The target is a thiol:disulfide interchange protein from an Alphaproteobacteria bacterium: MKKWQFVLAGALVSLNAFAAPMTIDVKTLPMDLSFERVKGDGSRNMYLFCDLDCSHCQRTESFLHSLDNVKIHTFVMPVASYHPDAPRKTNAIWCSEDKVKAWQEWYDMRALPADAKDCAAPLEKIDEYAHGQGIYLPAVIFEDGTTYTAEDFIYATRTPEMLKSLLDEHSAKKK

The starting binder is a 69-residue minibinder: MEREFTPEQEKFYEAFERAFEKGDFSGFAPPLQTDEDFEAFFAFARNYADQMTDNPEEKKDILEFFFYI

Co-folded model of the target and the binder:
């Protein structure tokens, strides 16, 4: 008897297996609830919604070194039910003297700054915005508003080249 | 329905079960560096969901879980 129940779906997914993307008006983004990293001349914008303990976000972070000429805006969204310590770690980074450095040191070295006493990351406000827009983790938004969330994000950004191509395609300013 | 994983899928299963037992998926980071790695991981996730339930809605919930960890 053939083992139909253990036969994997066919060959590798073709390059065009993307679900249809959604669109968000980037002017609505609560930019004061984010932090910014600048690559090269910073002429383009890309927006990330990520949990620092999500493996897919950790992979996407490793792709960012291949990007250039972009500002990367990050909205932190720890999911305590899957990552019990993520809210504490996120708050420590957000409340540090240098969020960008602390965020990068977490990914590079798994290093964390001290816990904060009198500062709280705006996690509830970020979560309310994201879910109000239909943004679920992990997510990326490009300058033209093109948005990939959850499964769509994971499949659309499997390689550094795919992420770079999406950035290039969706960052053309109106001319 | 019997549980059966390839040797590669057994590695994913063992890592997943350890994280699940702890109630903590922090640091569950499969080595997904190529398109082949991604396909292997999500083939595991689909096979796992199929072995856990026959209910399509429950399969969807299980697969969505693998998008968040």
């Amino acid at each position: 008897m053939k083992k139909w129940q253990f036969v994997l779906a066919g060959a590798l997914v073709s390059l065009n297996a993307f679900a249809a993307p959604m669109t968000i008006d980037v002017k609505t983004l609560p930019m004061d609830l984010s932090f910014e990293r600048v690559k090269g001349d910073g002429s383009r914008n890309m927006y990330l919604f990520c949990d620092l303990d999500c493996s897919h976000c950790q992979r996407t972070e490793s792709f960012l070194h291949s990007l250039d000429n972009v500002k990367i805006h990050t909205f932190v969204m720890p999911v305590a039910s899957y990552h019990p310590d993520a809210p504490r770690k996120t708050n420590a980074i957000w409340c540090s003297e240098d969020k960008v450095k602390a965020w990068q040191e977490w990914y590079d070295m798994r290093a964390l700054p001290a816990d904060a006493k009198d500062c709280a990351a705006p996690l509830e406000k970020i979560d309310e915005y994201a879910h109000g827009q239909g943004i679920y983790l992990p997510a990326v938004i490009f300058e033209d508003g093109t948005t990939y969330t959850a499964e769509d994000f994971i499949y659309a950004t499997r390689t550094p080249e795919m992420l770079k191509s999406l950035l290039d395609e969706h960052s053309a300013k109106k001319k | 329905m019997e549980r059966e994983f390839t040797p590669e899928q057994e590695k994913f299963y063992e890592a997943f079960e350890r994280a699940f037992e702890k109630g903590d998926f922090s640091g569950f980071a499969p080595p997904l560096q190529t398109d082949e790695d991604f396909e292997a991981f999500f083939a595991f996730a689909r096979n796992y969901a199929d072995q856990m339930t026959d209910n399509p809605e429950e399969k969807k919930d299980i697969l969505e879980f693998f998008f968040y960890i």

The target's site includes helical residues Ser55, His56, Arg59, Glu151, Ile154 and Tyr155, loops bearing Asp53, Tyr82, Pro84, Tyr136, Leu137 and Arg158, and an N-terminal stretch around Trp4. All structures and outcomes here come from a structural model and are plausible but untested predictions.

## Threonine at 4

What does threonine in place of the binder's Glu4 do? Predicted binding is about the same. Neither side chain makes steady contact from this loop, although the pose shifts and the binder's Leu32 leaves the target's Arg59.

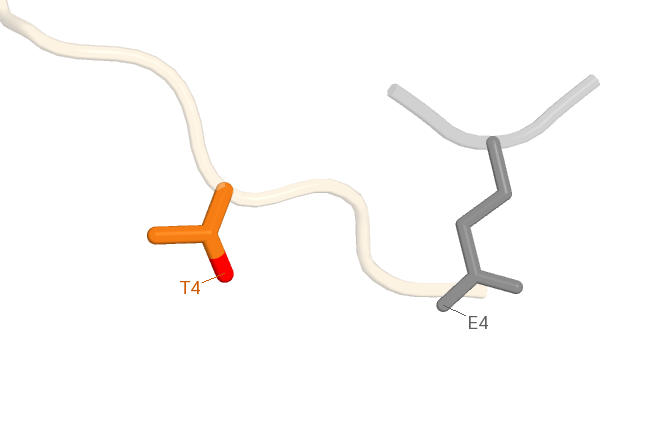
Threonine in place of Glu4, with no target residue near enough to draw; close-ups show old side chains gray, new ones orange and target residues blue. In every panel, a dashed line is a polar contact in that particular model; a bond that most other predictions lack is treated as absent in the text.

## Positions 26 and 36

How do valine in place of Ser26 and lysine in place of Glu36 fare? The candidate underperforms in silico, and the model cannot place it reliably. Valine lacks the hydroxyl with which this loop serine could hydrogen-bond to the target's Asp53. Glu36 has no steady contact, but its charge reversal may also matter.

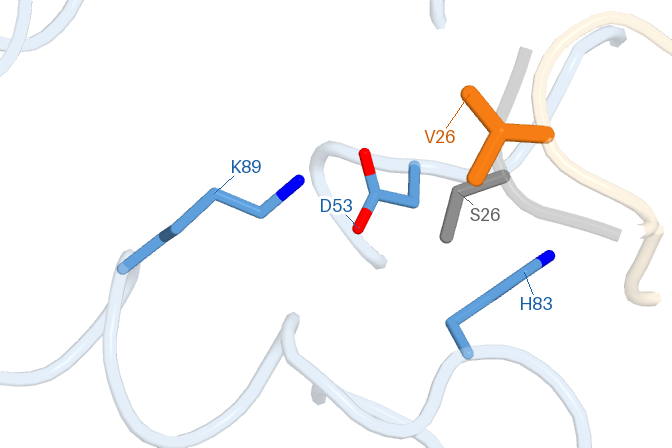
Valine in place of Ser26, with target Asp53, His83 and Lys89.

## Tyrosine at 35

What about tyrosine in place of Asp35? It brings a predicted loss, leaving the pose uncertain. The aspartate, in helix 2, forms a salt bridge with the target's Arg158, which a neutral ring cannot reproduce.

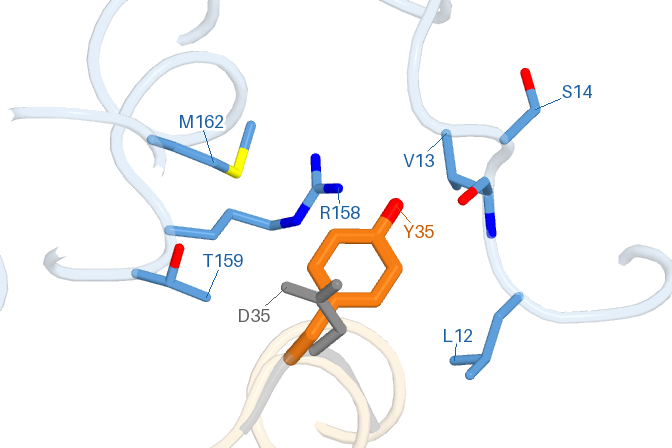
Tyrosine in place of Asp35, with target residues including Arg158, Thr159 and Met162.

## Phenylalanine at 4

Does phenylalanine in place of Glu4 matter? The prediction hardly moves. The ring finds no lasting partner, and new contacts elsewhere with the target's Lys3, Trp4 and Val7 bring no evident benefit.

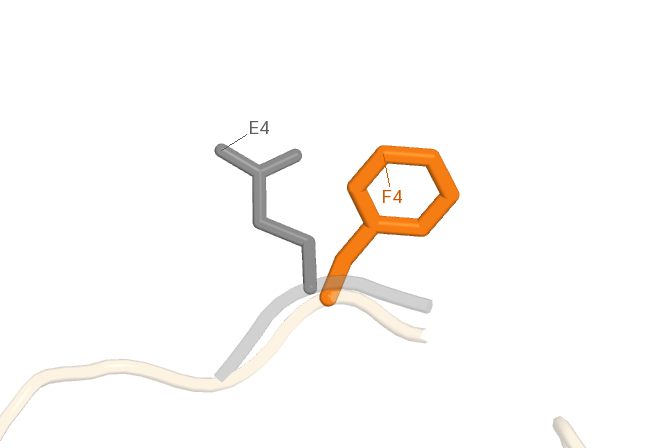
Phenylalanine in place of Glu4, with no target residue in range.

## Arginine at 9

What follows from arginine in place of Gln9? The candidate performs about equally in silico. Neither residue engages the target from helix 1. The pose shifts, again separating binder Leu32 from target Arg59 without apparent cost.

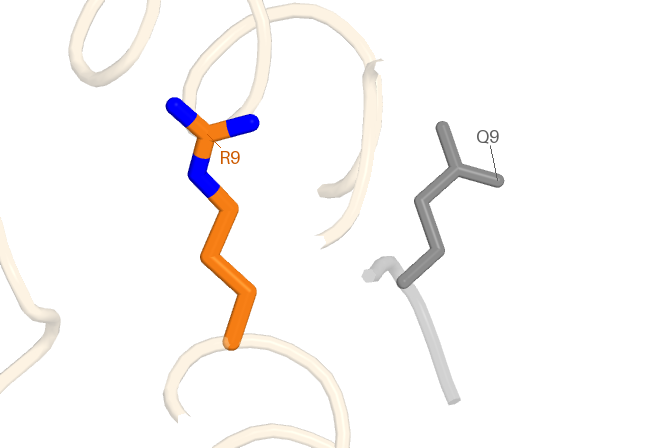
Arginine in place of Gln9, with no target residue close enough to show.

## Isoleucine at 20

How does isoleucine in place of Phe20 compare? Predicted binding is stronger, making this the best design so far. The phenylalanine in helix 1 has no steady target contact, whereas isoleucine rests against the target's Val7 in a shifted pose. Pairing two branched hydrophobic side chains plausibly helps.

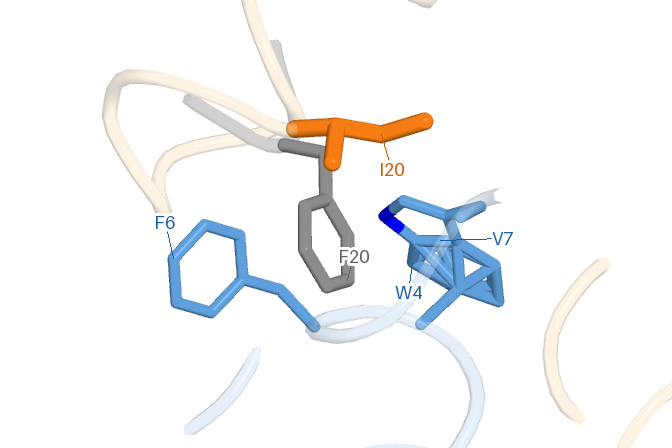
Isoleucine in place of Phe20, with target Trp4, Phe6 and Val7.

## Positions 26 and 69

What comes of tyrosine in place of Ser26 and asparagine in place of Ile69? Together they give a predicted loss. Tyrosine keeps contact with the target's Asp53, reaches Trp106 and hydrogen-bonds to Arg110. The terminal asparagine bonds to the target's His83 and Ser55 but loses the backbone-to-backbone bond with Ser55, while binder Phe42 leaves target Glu151. These losses may outweigh the additions, though neither swap is isolated.

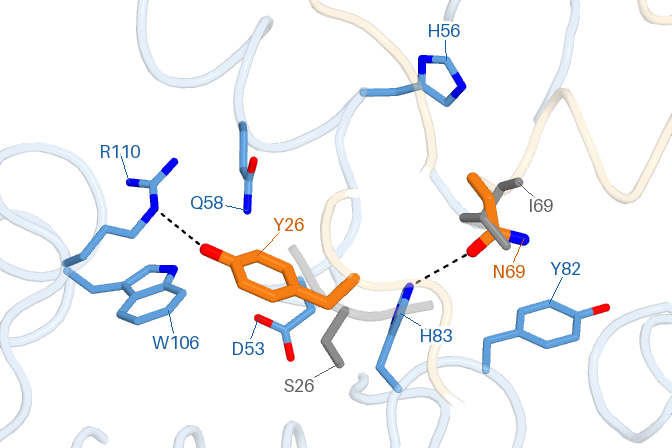
Tyrosine in place of Ser26 and asparagine in place of Ile69, with target residues including Asp53, His83, Trp106 and Arg110.

## Isoleucine at 65

What is the effect of isoleucine in place of Phe65? This candidate outperforms in silico and becomes the best design so far. In helix 3, phenylalanine touches the target's Val7 and Tyr82, while isoleucine keeps only Tyr82. The smaller side chain may fit better, but the contacts alone do not explain the gain.

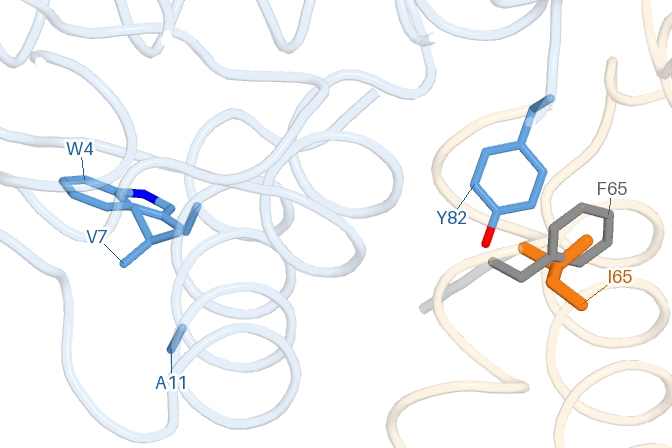
Isoleucine in place of Phe65, with target Trp4, Val7, Ala11 and Tyr82.

## Proline at 46

And proline in place of Arg46? Predicted binding is weaker. Arginine grazes the target's Glu151, and proline makes no steady contact. Proline also lacks a backbone hydrogen-bond donor, so it may distort helix 2.

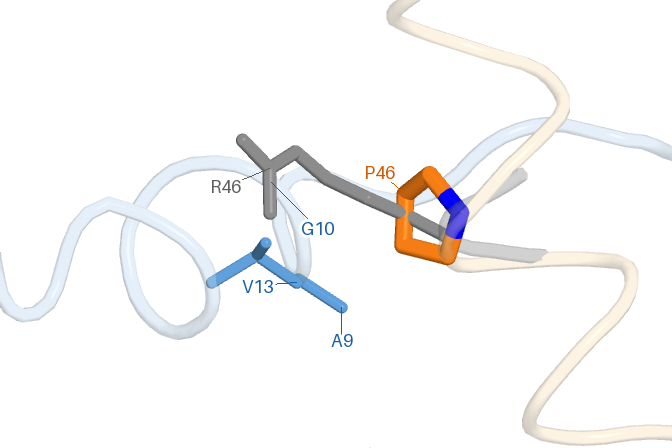
Proline in place of Arg46, with target Ala9, Gly10 and Val13.

## Positions 23 and 64

What happens with lysine in place of Gly23 and arginine in place of Glu64? There is no clear predicted change, and neither is kept. Like glycine, the loop lysine only brushes the target's Ser81, Tyr82 and Pro84. In a shifted pose, arginine reaches from helix 3 to the target's Tyr136, a contact glutamate lacks.

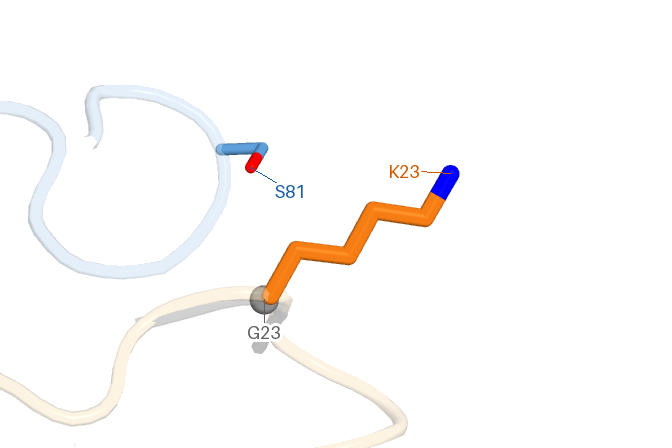
Lysine in place of Gly23, with target Ser81.

## Positions 67 and 68

Where do alanine in place of Phe67 and serine in place of Tyr68 lead? Predicted binding holds about level. Alanine retains the target's Ala150 but loses Glu151 and Ile154. Serine keeps Tyr82, gives up Val79 and trades packing against Leu137 for a hydrogen bond to its backbone. That bond may compensate, along with new contacts from binder Phe38, Glu64 and Ile69 to target Tyr155, Tyr136 and Tyr82, respectively.

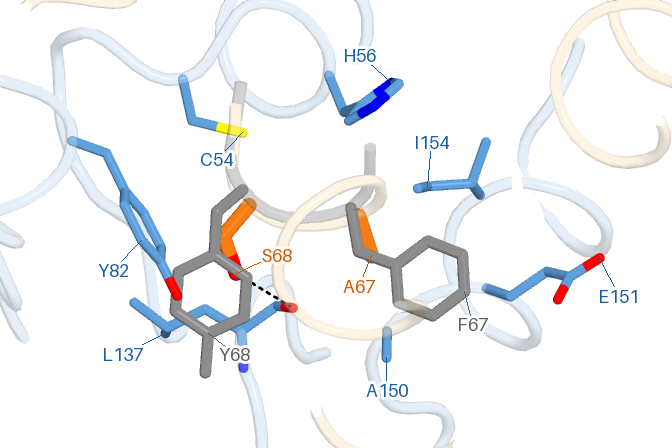
Alanine in place of Phe67 and serine in place of Tyr68, with target residues including Tyr82, Leu137, Ala150 and Ile154.

## Positions 23 and 67

How about valine in place of Gly23 and histidine in place of Phe67? The result is a large predicted loss. Valine makes the same glancing contacts as glycine, while the more polar histidine keeps the target's Ala150 and Glu151 but loses Ile154, and the pose shifts. Alanine also loses Ile154, in a candidate that holds level, so that alone seems insufficient. Valine might also strain the loop.

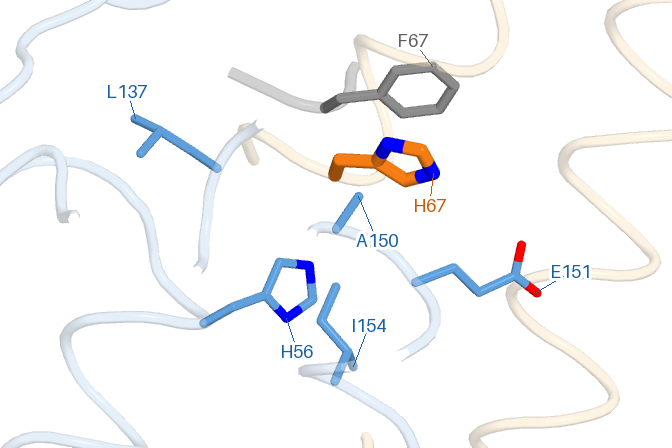
Histidine in place of Phe67, with target residues including Ala150, Glu151 and Ile154.

## Positions 45 and 64

What do methionine in place of Ala45 and arginine in place of Glu64 do? They yield a predicted gain, and both join the best design so far. Neither original residue has a steady target contact. Methionine now grazes the target's Glu151 from helix 2, and arginine lies against Tyr136, whose ring can suit a cation. The pose shifts, bringing binder Phe5 and Tyr13 onto target Trp4. Since the same arginine brings no gain alongside Lys23, methionine may contribute, but credit belongs to the pair.

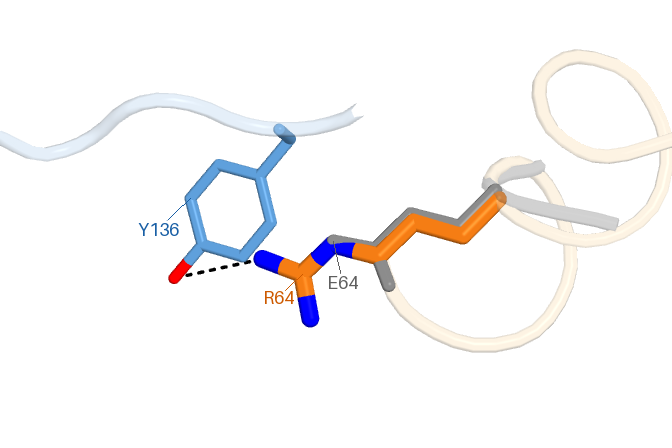
Arginine in place of Glu64, with target Tyr136.

## Alanine at 67

How does alanine in place of Phe67 fare alone? It underperforms the best design so far in silico. Contact shrinks from the target's Ala150, Glu151 and Ile154 to just Ala150, the pose moves, and binder Arg46 loses its salt bridge to Glu151. The earlier tolerance of alanine may depend on Ser68 or on that design's other differences.

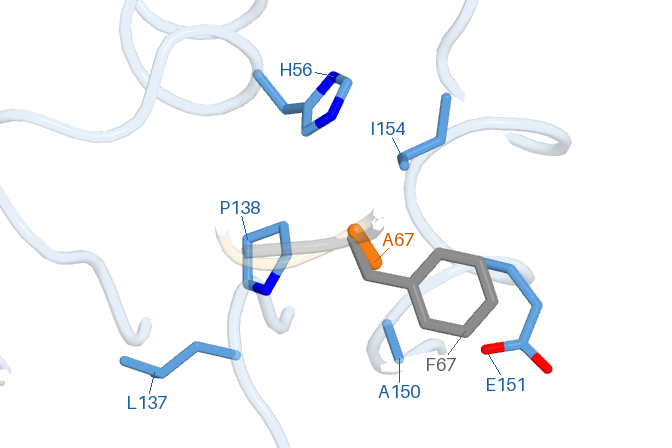
Alanine in place of Phe67, with target residues including Ala150, Glu151 and Ile154.

## Alanine at 24

What does alanine in place of Asp24 change? Predicted binding weakens. The loop aspartate sits against the target's Pro84, whereas alanine only skims Tyr82, and binder Tyr13 loses target Trp4. Aspartate's longer reach, or its influence on loop shape, may be what counts.

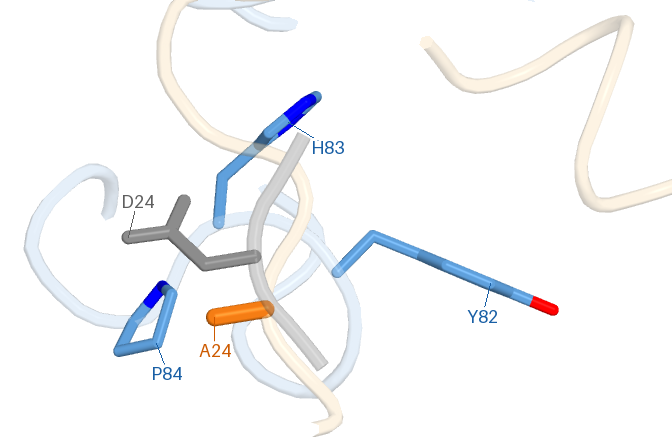
Alanine in place of Asp24, with target Tyr82, His83 and Pro84.

## Lysine at 23

What about lysine in place of Gly23 by itself? The candidate ties, roughly, in silico. Both residues only skirt the target's Ser81, Tyr82 and Pro84, suggesting that the long side chain has room but no useful partner.

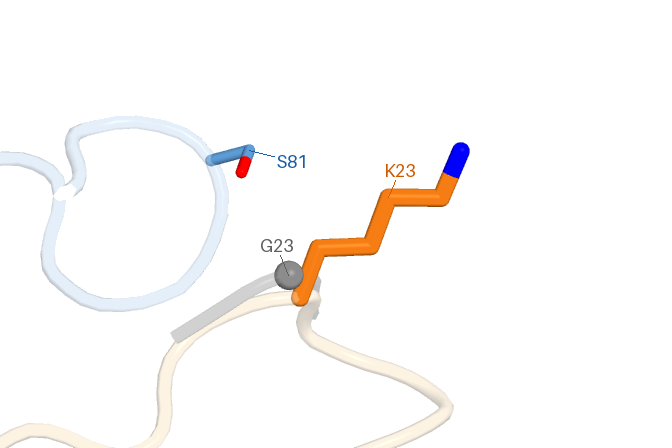
Lysine in place of Gly23, with target Ser81.

## Lysine at 42

What results from lysine in place of Phe42? Predicted binding is far weaker. From helix 2, phenylalanine covers the target's Glu151, Ile154 and Tyr155. Lysine forms a salt bridge with Glu151 but abandons the other two. As the pose shifts, binder Phe38 gains target Tyr155 but loses Arg59, and binder Phe5 and Tyr13 leave Trp4. A charge pair apparently cannot replace this hydrophobic cover.

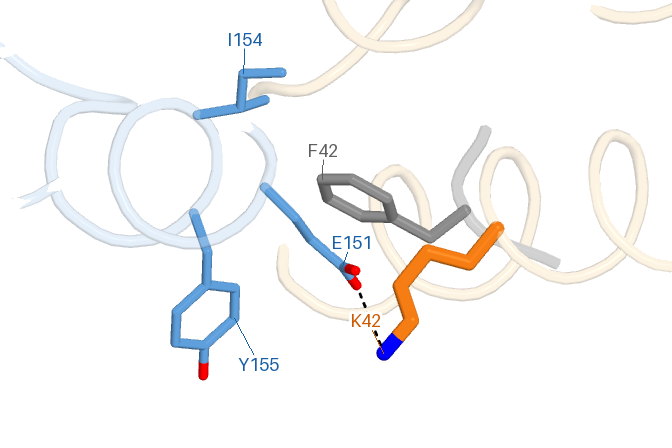
Lysine in place of Phe42, with target Glu151, Ile154 and Tyr155.

## What the target wants

The best design overall carries Ile20, Met45, Arg64 and Ile65, and far outperforms the start in silico, with a confidently modelled interface: MEREFTPEQEKFYEAFERAIEKGDFSGFAPPLQTDEDFEAFFAFMRNYADQMTDNPEEKKDILRIFFYI

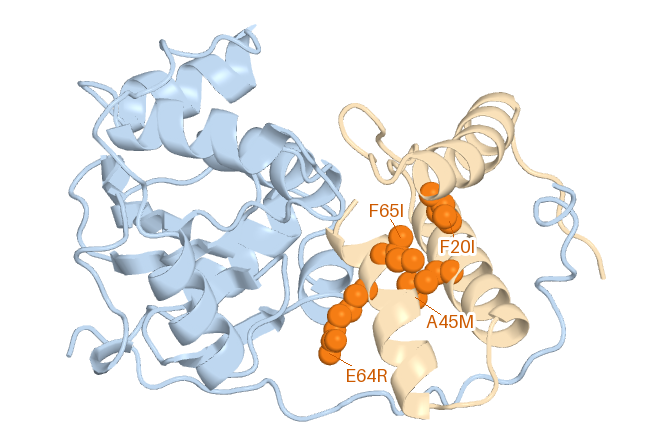
The final complex, with the target pale blue, the binder pale orange and changed side chains as orange spheres.

The predictions favor aromatic cover around the target's Ile154, supplied by binder Phe42, Phe67 and the untested Phe38. Beside it, they favor binder Asp35 opposite target Arg158 and binder Arg46 opposite target Glu151.

The target's Tyr82 is met by binder Phe25, Ile65 and Tyr68, with Asp24 against the neighboring Pro84. Backbone hydrogen bonds join binder residues 25, 66 and 69 to target Tyr82, His56 and Ser55, respectively. Isoleucine is preferred to phenylalanine at binder positions 20 and 65, although Ile20 has no steady contact in the final model. Met45 and Arg64 are supported as a pair.

Binder positions 4 and 9 tolerate the swaps tried, and 23 accepts lysine. The predictions argue against lysine at 42, proline at 46, tyrosine at 35, alanine at 24, and alanine at 67 on its own. The pairs Val23 with His67, Val26 with Lys36, and Tyr26 with Asn69 are also disfavored.